The surface covered by this nanobody, on a UspA domain protein from Methanohalophilus, combined helices and loops. One helix offered a mixed face of charged and greasy side chains, and beside it lay a loop bearing a tryptophan and two prolines, with glycine-containing stretches nearby. Every structure and outcome described here was computed, and none was measured.

Target sequence: MSYNKMLISVDGSGYSEQVLEAGMEIAKDLDSRIYVAYVIHPGSSLLSNPDSWSPSRRVLEEMGKNAFRKAMVIAKEKGLSCETKMLEGYPADKIIDFAERKNVDMIVIGSRGQQSTKKFLLGGVAEKVIRNSKKPVYVVR

Starting nanobody: EVQLVESGGGLVQAGGSLRLSCVASGIIFDDFLMAWYRQPPGNERDWVATIYGSVTEYADSVKGRFTVSRDNAKNTLYLQMNSLEPEDTATYYCWDYFDNIWGQGTLVTVSS

Here is the predicted structure of the unmutated complex.
């Protein structure tokens, strides 16, 4: 089995840097082509209930741009390059679909780190990707 | 552990101004999506403003009167409130989106 193409999926949080560092170190060791994907999942405008709140599209776009800027800095520091992709839709579905369409050999994704009943759905994204992807999944803690 | 502490609330006359502070500990502030909420007496919490990086957004009821900002060196989020109205009376909370952590709140009372 060869690992010629790697997808690193980021959520735009402050924890994305750890995911990028780990994924790019693996890609360097394997001499892999690197995709970095961020999925915009647009919600409604802010509601009074924080449990159902989601960032505006404008904020989500800025989070994705920031994550890509960090990806390019990390890649350059390691002597690598990457191709960034801003996707839109349900995050797990879009990650899996992109991985299939590009025939990637591995998906790198964050675990979100903590087990909390009040955690936001991005932790559930990792679980769905692990359960539903046919590609190997490397989970960064 | 992330902790958020609001301050700067008090009694102010209509038309006046007030600046709230929210000091964060246990985090590096740069990458955080932060928000201000307020809870009027006897009512549910309402969104006021959001900040991520240089991007800011405001509820229609405060747009043009309130300004959210931050000082990353001090790990502090600010809410500058101008042209205050009695309807702005509420307990104001800061919120860390990714960790789902709230401050204790600071009371703002706007008298007519």

Numbering runs sequentially along each chain, without an antibody scheme. Each step altered the parent, meaning the best design up to that point. Replaced residues always belong to the nanobody, and the partners they touch belong to the target.

The first step changed aspartate 31 to isoleucine in CDR1 and threonine 50 to aspartate in CDR2. Asp31 had rested on Gly14, near Glu17, and formed a salt bridge with Lys70, while Thr50 lay against Trp53. Predicted binding was far weaker, and the model could not place the variant reliably. Losing a salt bridge and pressing a charge against an aromatic ring could each have contributed.

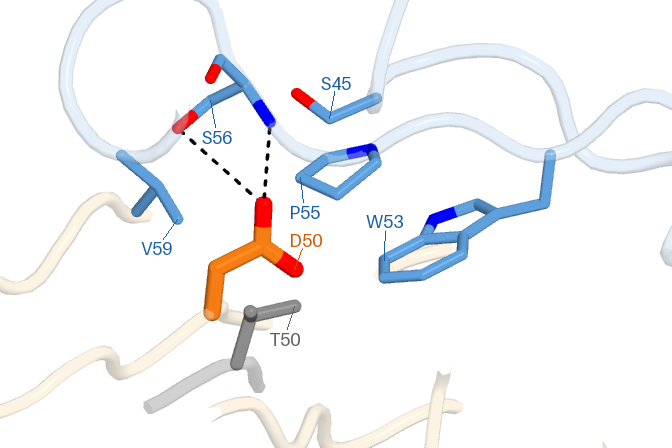
Threonine 50 to aspartate near the target's Trp53, Pro55 and Val59, with the old side chain gray, the new one orange and target residues blue. In every panel, a dashed line is a polar contact in that particular model; the description keeps to bonds found in a majority of the models.

Next came leucine 33 to valine in CDR1, with tyrosine 97 to glutamine in CDR3. Both original residues touched Trp53 and Pro55, and Leu33 also reached Val59. The calculation strongly disfavored the pair and gave no dependable pose. Both new side chains offered less nonpolar surface, which probably left this patch poorly covered.

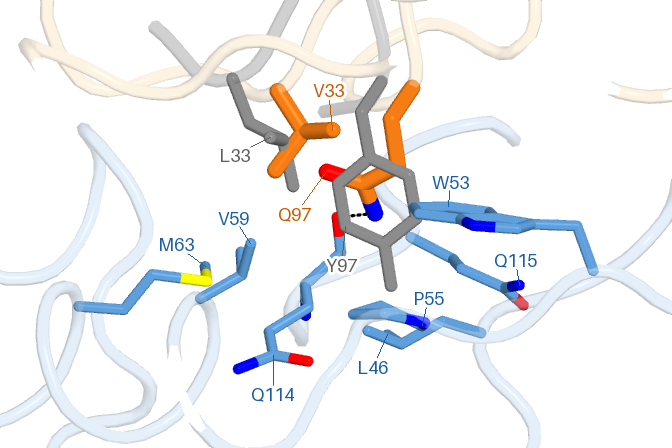
Leucine 33 to valine and tyrosine 97 to glutamine, beside the target's Trp53, Pro55 and Val59.

Aspartate 99 to glutamate lengthened a CDR3 residue that had no stable partner. Predicted affinity was essentially unchanged, and the parent was kept. Glutamate found no partner either, so the extra carbon apparently mattered little.

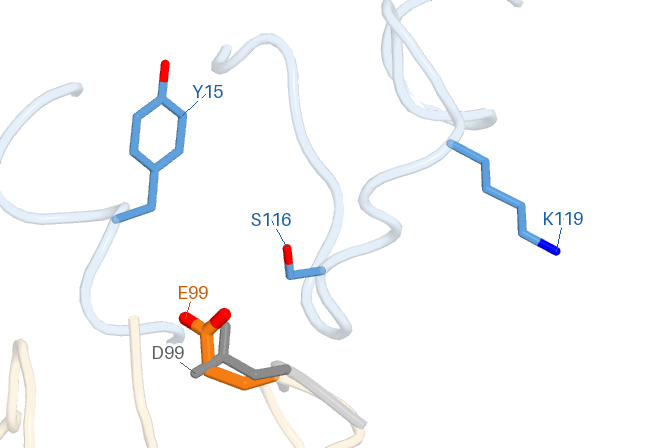
Aspartate 99 to glutamate, with the target's Tyr15, Ser116 and Lys119.

Aspartate 99 to glutamate was then combined with leucine 33 to lysine, at the position facing Trp53, Pro55 and Val59. By the model, this variant was much less likely to bind, and its placement was uncertain. Because Glu99 alone had been neutral, the lysine was the likely cause: burying a charge among hydrophobic residues is costly.

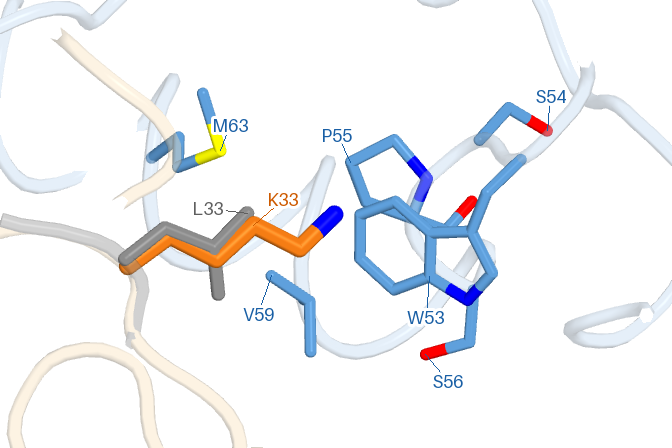
Leucine 33 to lysine, laid onto the parent's pose near the target's Trp53, Pro55 and Val59.

Phenylalanine 98 to tyrosine added a hydroxyl to a CDR3 ring that sat against Gly12, Ser13 and Met63. Predicted affinity was lower. Tyrosine kept Ser13 and Met63 but lost Gly12, while the nanobody's Phe32 gained contact with Gly14. The site may have had little room for the hydroxyl.

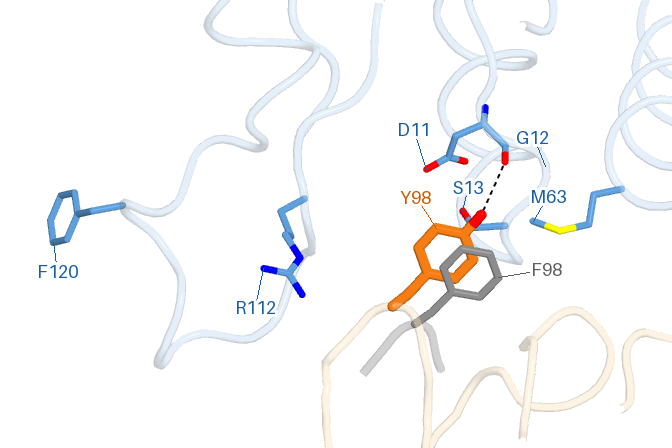
Phenylalanine 98 to tyrosine, among the target's Gly12, Ser13 and Met63.

The following step paired phenylalanine 98 to tryptophan, at that same site, with tyrosine 52 to glutamate in CDR2. Tyr52 had lain along Val59, Glu62 and Met63 and hydrogen-bonded to Asn66. Binding was predicted to be much weaker, with no trustworthy pose. Glutamate could have been repelled by Glu62, and tryptophan could have been too bulky, but the two effects could not be separated.

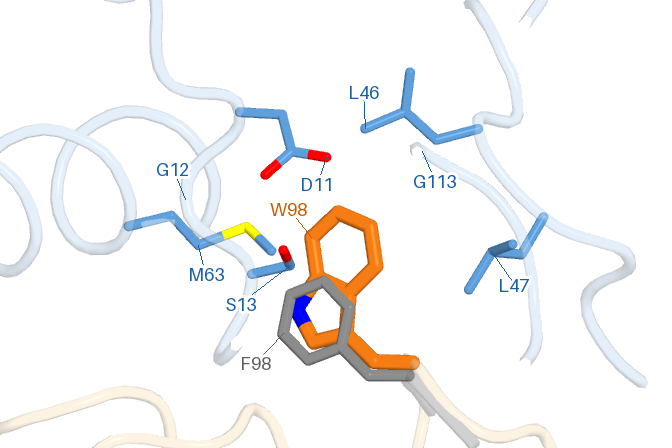
Phenylalanine 98 to tryptophan, near the target's Gly12, Ser13 and Met63.

Glycine 53 to arginine put a long side chain at a CDR2 position with no lasting target contact. The calculation favored it, and the variant became the parent. Arg53 formed a salt bridge with Glu62 and both leaned on and hydrogen-bonded to Asn66, which the nanobody's Asp31 now bonded to as well. These added polar contacts seemed to outweigh the nearby positive charge of the target's Arg69.

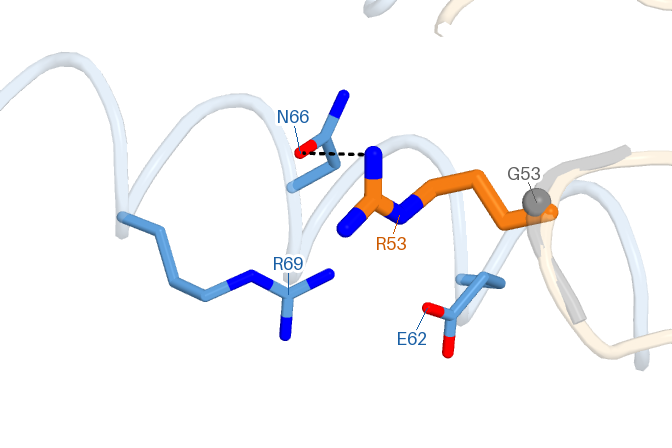
Glycine 53 to arginine, facing the target's Glu62, Asn66 and Arg69.

In this parent, phenylalanine 98 to leucine removed the ring that touched Ser13 and Met63. Predicted affinity fell sharply. Leucine retained both partners and added Gln114, but elsewhere the nanobody's Leu33 came away from Trp53, its Trp95 left Pro50, and its Asp99 lost a hydrogen bond to Tyr15. The phenyl ring's shape may therefore have helped to seat the surrounding interface.

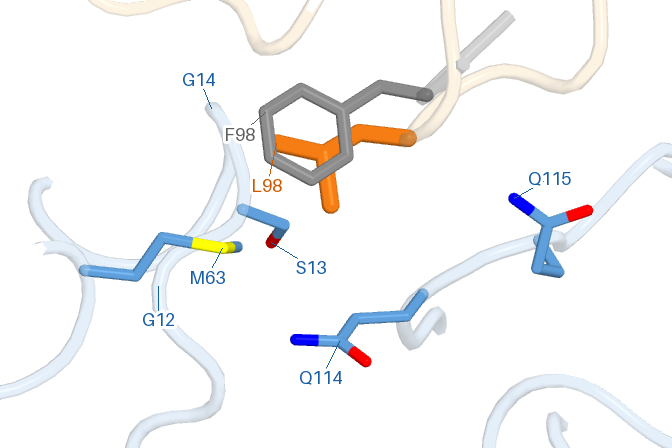
Phenylalanine 98 to leucine, with the target's Ser13, Met63 and Gln114.

Threonine 56 to isoleucine in CDR2 was tried together with tyrosine 97 to arginine. Thr56 had made a backbone hydrogen bond to Arg58, and Tyr97 had covered Trp53, Pro55 and Gln115, with a backbone hydrogen bond to the last. The variant was less likely to bind, by the model. Ile56 only grazed Arg58, while Arg97 kept Trp53 and Gln115 but not Pro55. Both backbone bonds disappeared, and either loss might have mattered.

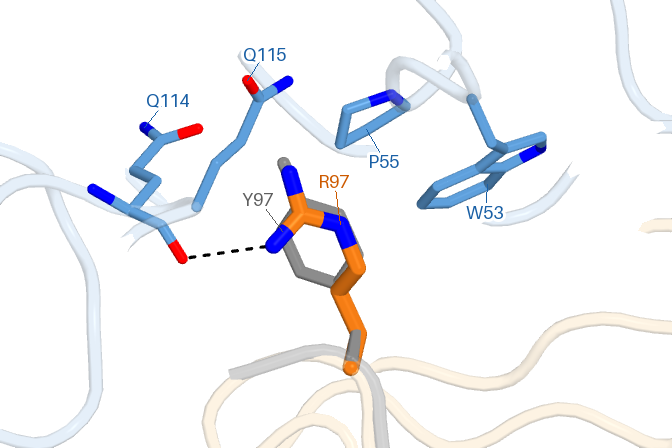
Tyrosine 97 to arginine, near the target's Trp53, Pro55 and Gln115.

Tyrosine 97 to arginine was also tested alone, replacing the same ring over Trp53, Pro55 and Gln115. It was heavily disfavored by the calculation. This time arginine held Trp53 and Pro55 but lost Gln115, although the nanobody's Tyr52 gained packing on Asn66. In both variants the flexible, charged chain appeared unable to do all that the ring had done. The contacts did not explain why the pair had fared less badly.

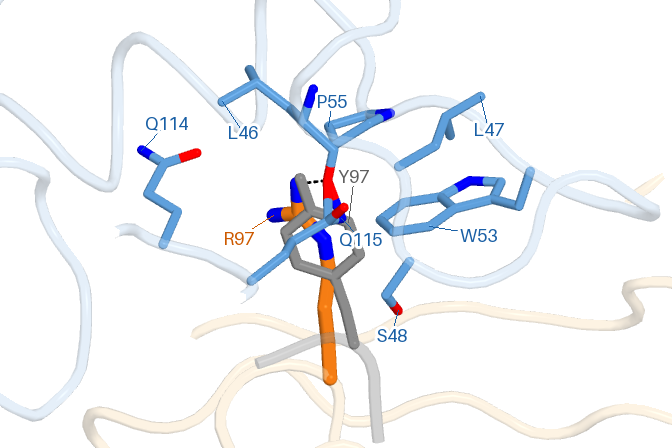
Tyrosine 97 to arginine as a single replacement, with the target's Trp53, Pro55, Gln114 and Gln115.

Glutamate 57 to valine altered a CDR2 residue that hydrogen-bonded to Ser56. Predicted binding was far weaker. Valine merely brushed Ser56, Arg58 and Val59, and the nanobody's Leu33 lost Trp53. A short nonpolar side chain could not supply the hydrogen bond, which may have steadied this edge of the interface.

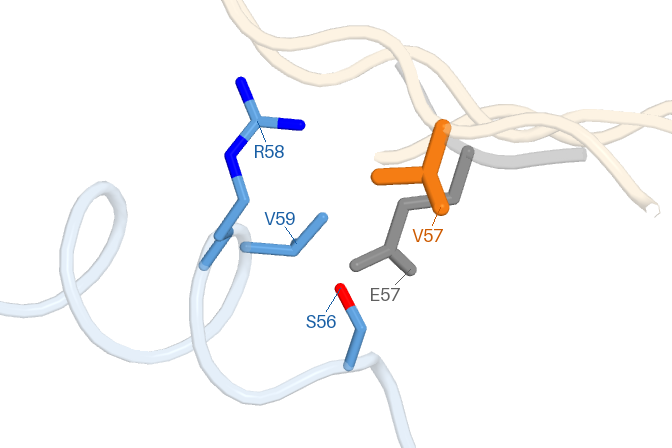
Glutamate 57 to valine, beside the target's Ser56, Arg58 and Val59.

Isoleucine 28 to threonine and phenylalanine 29 to leucine changed two CDR1 residues that made no consistent contact with the target. Predicted affinity was higher, and both were carried into the new parent. Neither new residue gained a partner, though the nanobody's Tyr52 now packed on Asn66. An indirect effect on loop shape was possible, but the contacts gave no clear reason, and neither replacement could be credited alone.

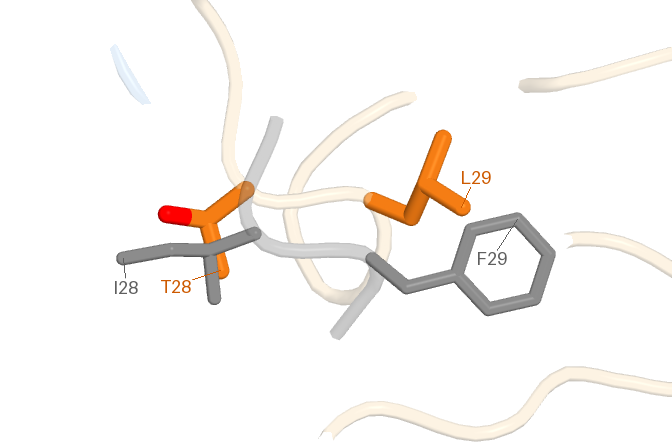
Isoleucine 28 to threonine and phenylalanine 29 to leucine, with no target residue close enough to be drawn.

Tyrosine 52 to isoleucine replaced a residue that now lay on Glu62, Met63 and Asn66 and hydrogen-bonded to Asn66 and the Gly12 backbone. The model judged binding much less likely and settled on no reliable pose. Isoleucine lacked both the flat ring and the hydroxyl, so it probably could not bridge these two parts of the target.

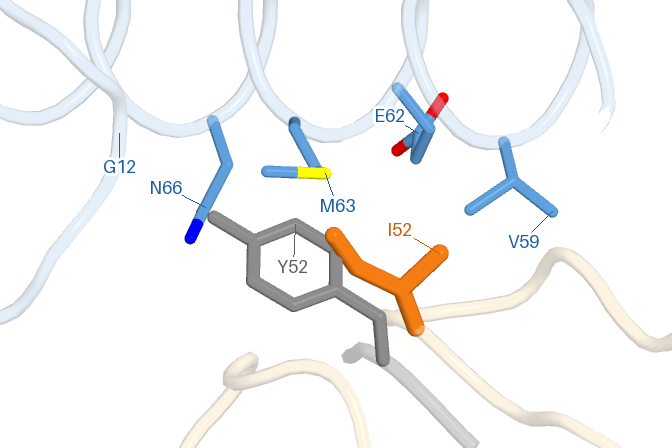
Tyrosine 52 to isoleucine, amid the target's Gly12, Glu62, Met63 and Asn66.

Valine 55 to alanine and threonine 56 to proline came together in CDR2, where Val55 had rested on Arg58 and Glu62 and Thr56 had made its backbone bond to Arg58. Predicted affinity was much lower. Proline preserved that bond, but alanine scarcely reached Arg58 and Val59. Elsewhere the nanobody's Tyr52 lost its packing on Asn66, its Asn100 met Thr117, and its Asp46 approached the like-charged Asp51. Reduced bulk or a stiffer loop may have shifted the fit.

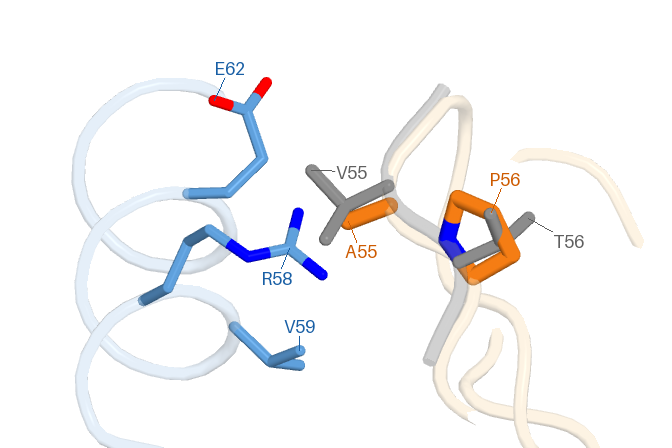
Valine 55 to alanine and threonine 56 to proline, near the target's Arg58, Val59 and Glu62.

Asparagine 100 to tyrosine enlarged a CDR3 residue that only skimmed Gln115 and Ser116. The calculation showed no real preference, so the parent stayed. Tyrosine gained a hydrogen bond to Asp51, but such a bond at the rim may be worth little more than the bonds to water that it displaces.

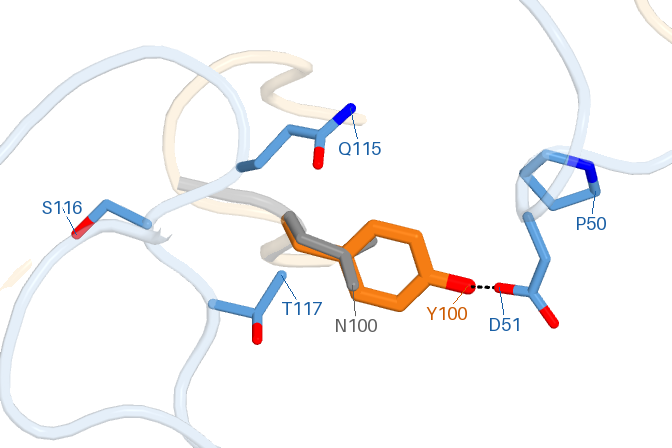
Asparagine 100 to tyrosine, with the target's Asp51, Gln115 and Ser116.

Arginine 53 to lysine was paired with tyrosine 97 to phenylalanine. In this parent, Arg53 lay on Asn66 and hydrogen-bonded to it, near Arg69, while Tyr97 touched Trp53, Pro55 and Gln114 and bonded to Gln114 and, through backbone, Gln115. Predicted binding was weaker. Lysine still touched Asn66, and phenylalanine still covered Trp53 and Pro55, but the hydrogen bonds at both positions were gone, and the nanobody's Asp31 sat close to the like-charged Glu17. The lost polar links plausibly explained the decline, though their shares were unknown.

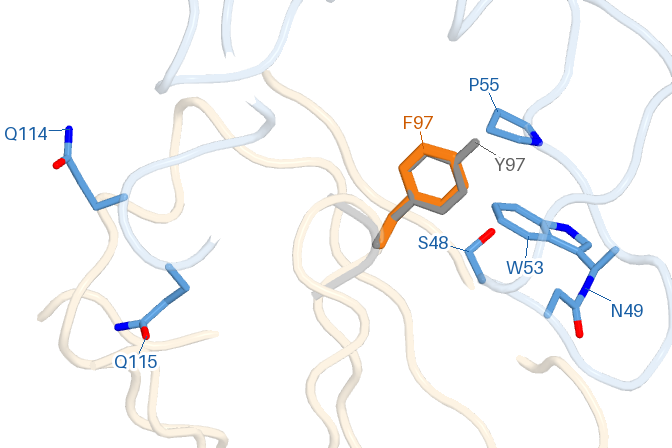
Tyrosine 97 to phenylalanine, beside the target's Trp53, Pro55, Gln114 and Gln115.

Isoleucine 27 to threonine in CDR1 accompanied threonine 50 to arginine. Ile27 had lightly touched Tyr15, and Thr50 had packed against Trp53. The calculation disfavored this variant by a wide margin. Thr27 had no steady partner, whereas Arg50 kept Trp53 and bonded to the Ser54 backbone. The nanobody's Leu33 gained Met63 and its Arg53 regained the salt bridge with Glu62, but its Asp31 lost a backbone bond to Gly14, its Phe32 left Tyr15, and its Trp95 left Pro50. Either replacement may have tilted the nanobody, trading established contacts for less useful ones.

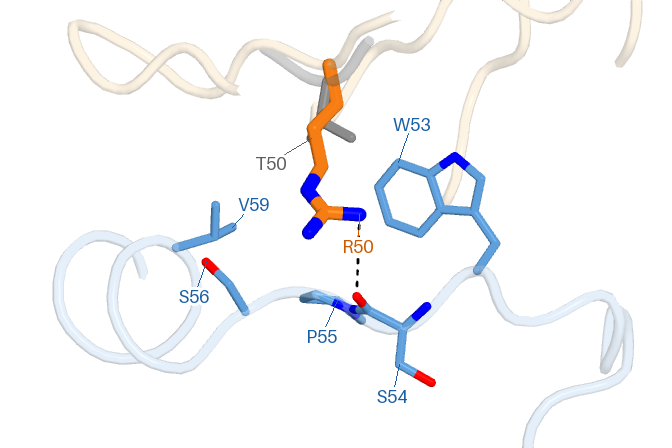
Threonine 50 to arginine, near the target's Trp53, Ser54 and Pro55.

The best design overall carried glycine 53 to arginine, isoleucine 28 to threonine and phenylalanine 29 to leucine. Its predicted binding was far stronger than that of the starting nanobody, although the modelled interface was only moderately confident.

Final nanobody: EVQLVESGGGLVQAGGSLRLSCVASGITLDDFLMAWYRQPPGNERDWVATIYRSVTEYADSVKGRFTVSRDNAKNTLYLQMNSLEPEDTATYYCWDYFDNIWGQGTLVTVSS

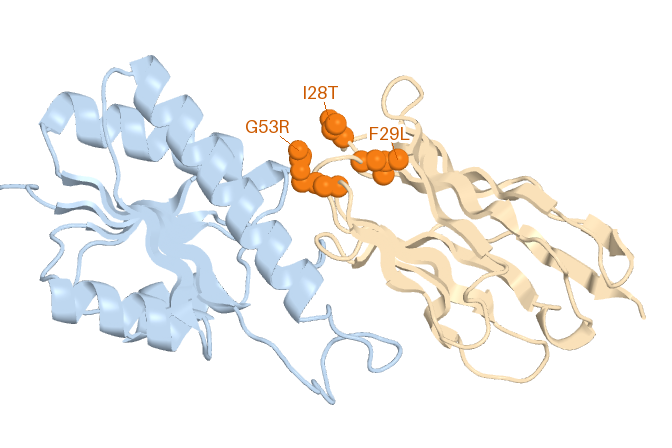
The whole final complex, with the target pale blue, the nanobody pale orange and the side chains that differ from the start as orange spheres.

Taken together, the predictions favored covering the target's Pro50, Trp53, Pro55 and Val59 with nonpolar and aromatic surface, supplied by the nanobody's Leu33, Trp95, Tyr97 and Trp102 alongside the small Thr50. Against Ser13 and Met63 they preferred phenylalanine at position 98 to tyrosine or leucine. Along the target's helix they favored Tyr52, with its ring and hydroxyl, and Arg53 reaching Asn66, with Val55 resting on Arg58 and Glu62. The best design also kept polar links from its Glu57 to Ser56, its Asp31 to Lys70 and its Tyr97 to Gln114. Positions 99 and 100 tolerated the replacements tried, and the pair at 28 and 29 helped without touching the target. The predictions argued against placing charges on the tryptophan patch, removing the aromatic rings at 52, 97 or 98, and giving up existing hydrogen bonds for contacts that only graze the surface.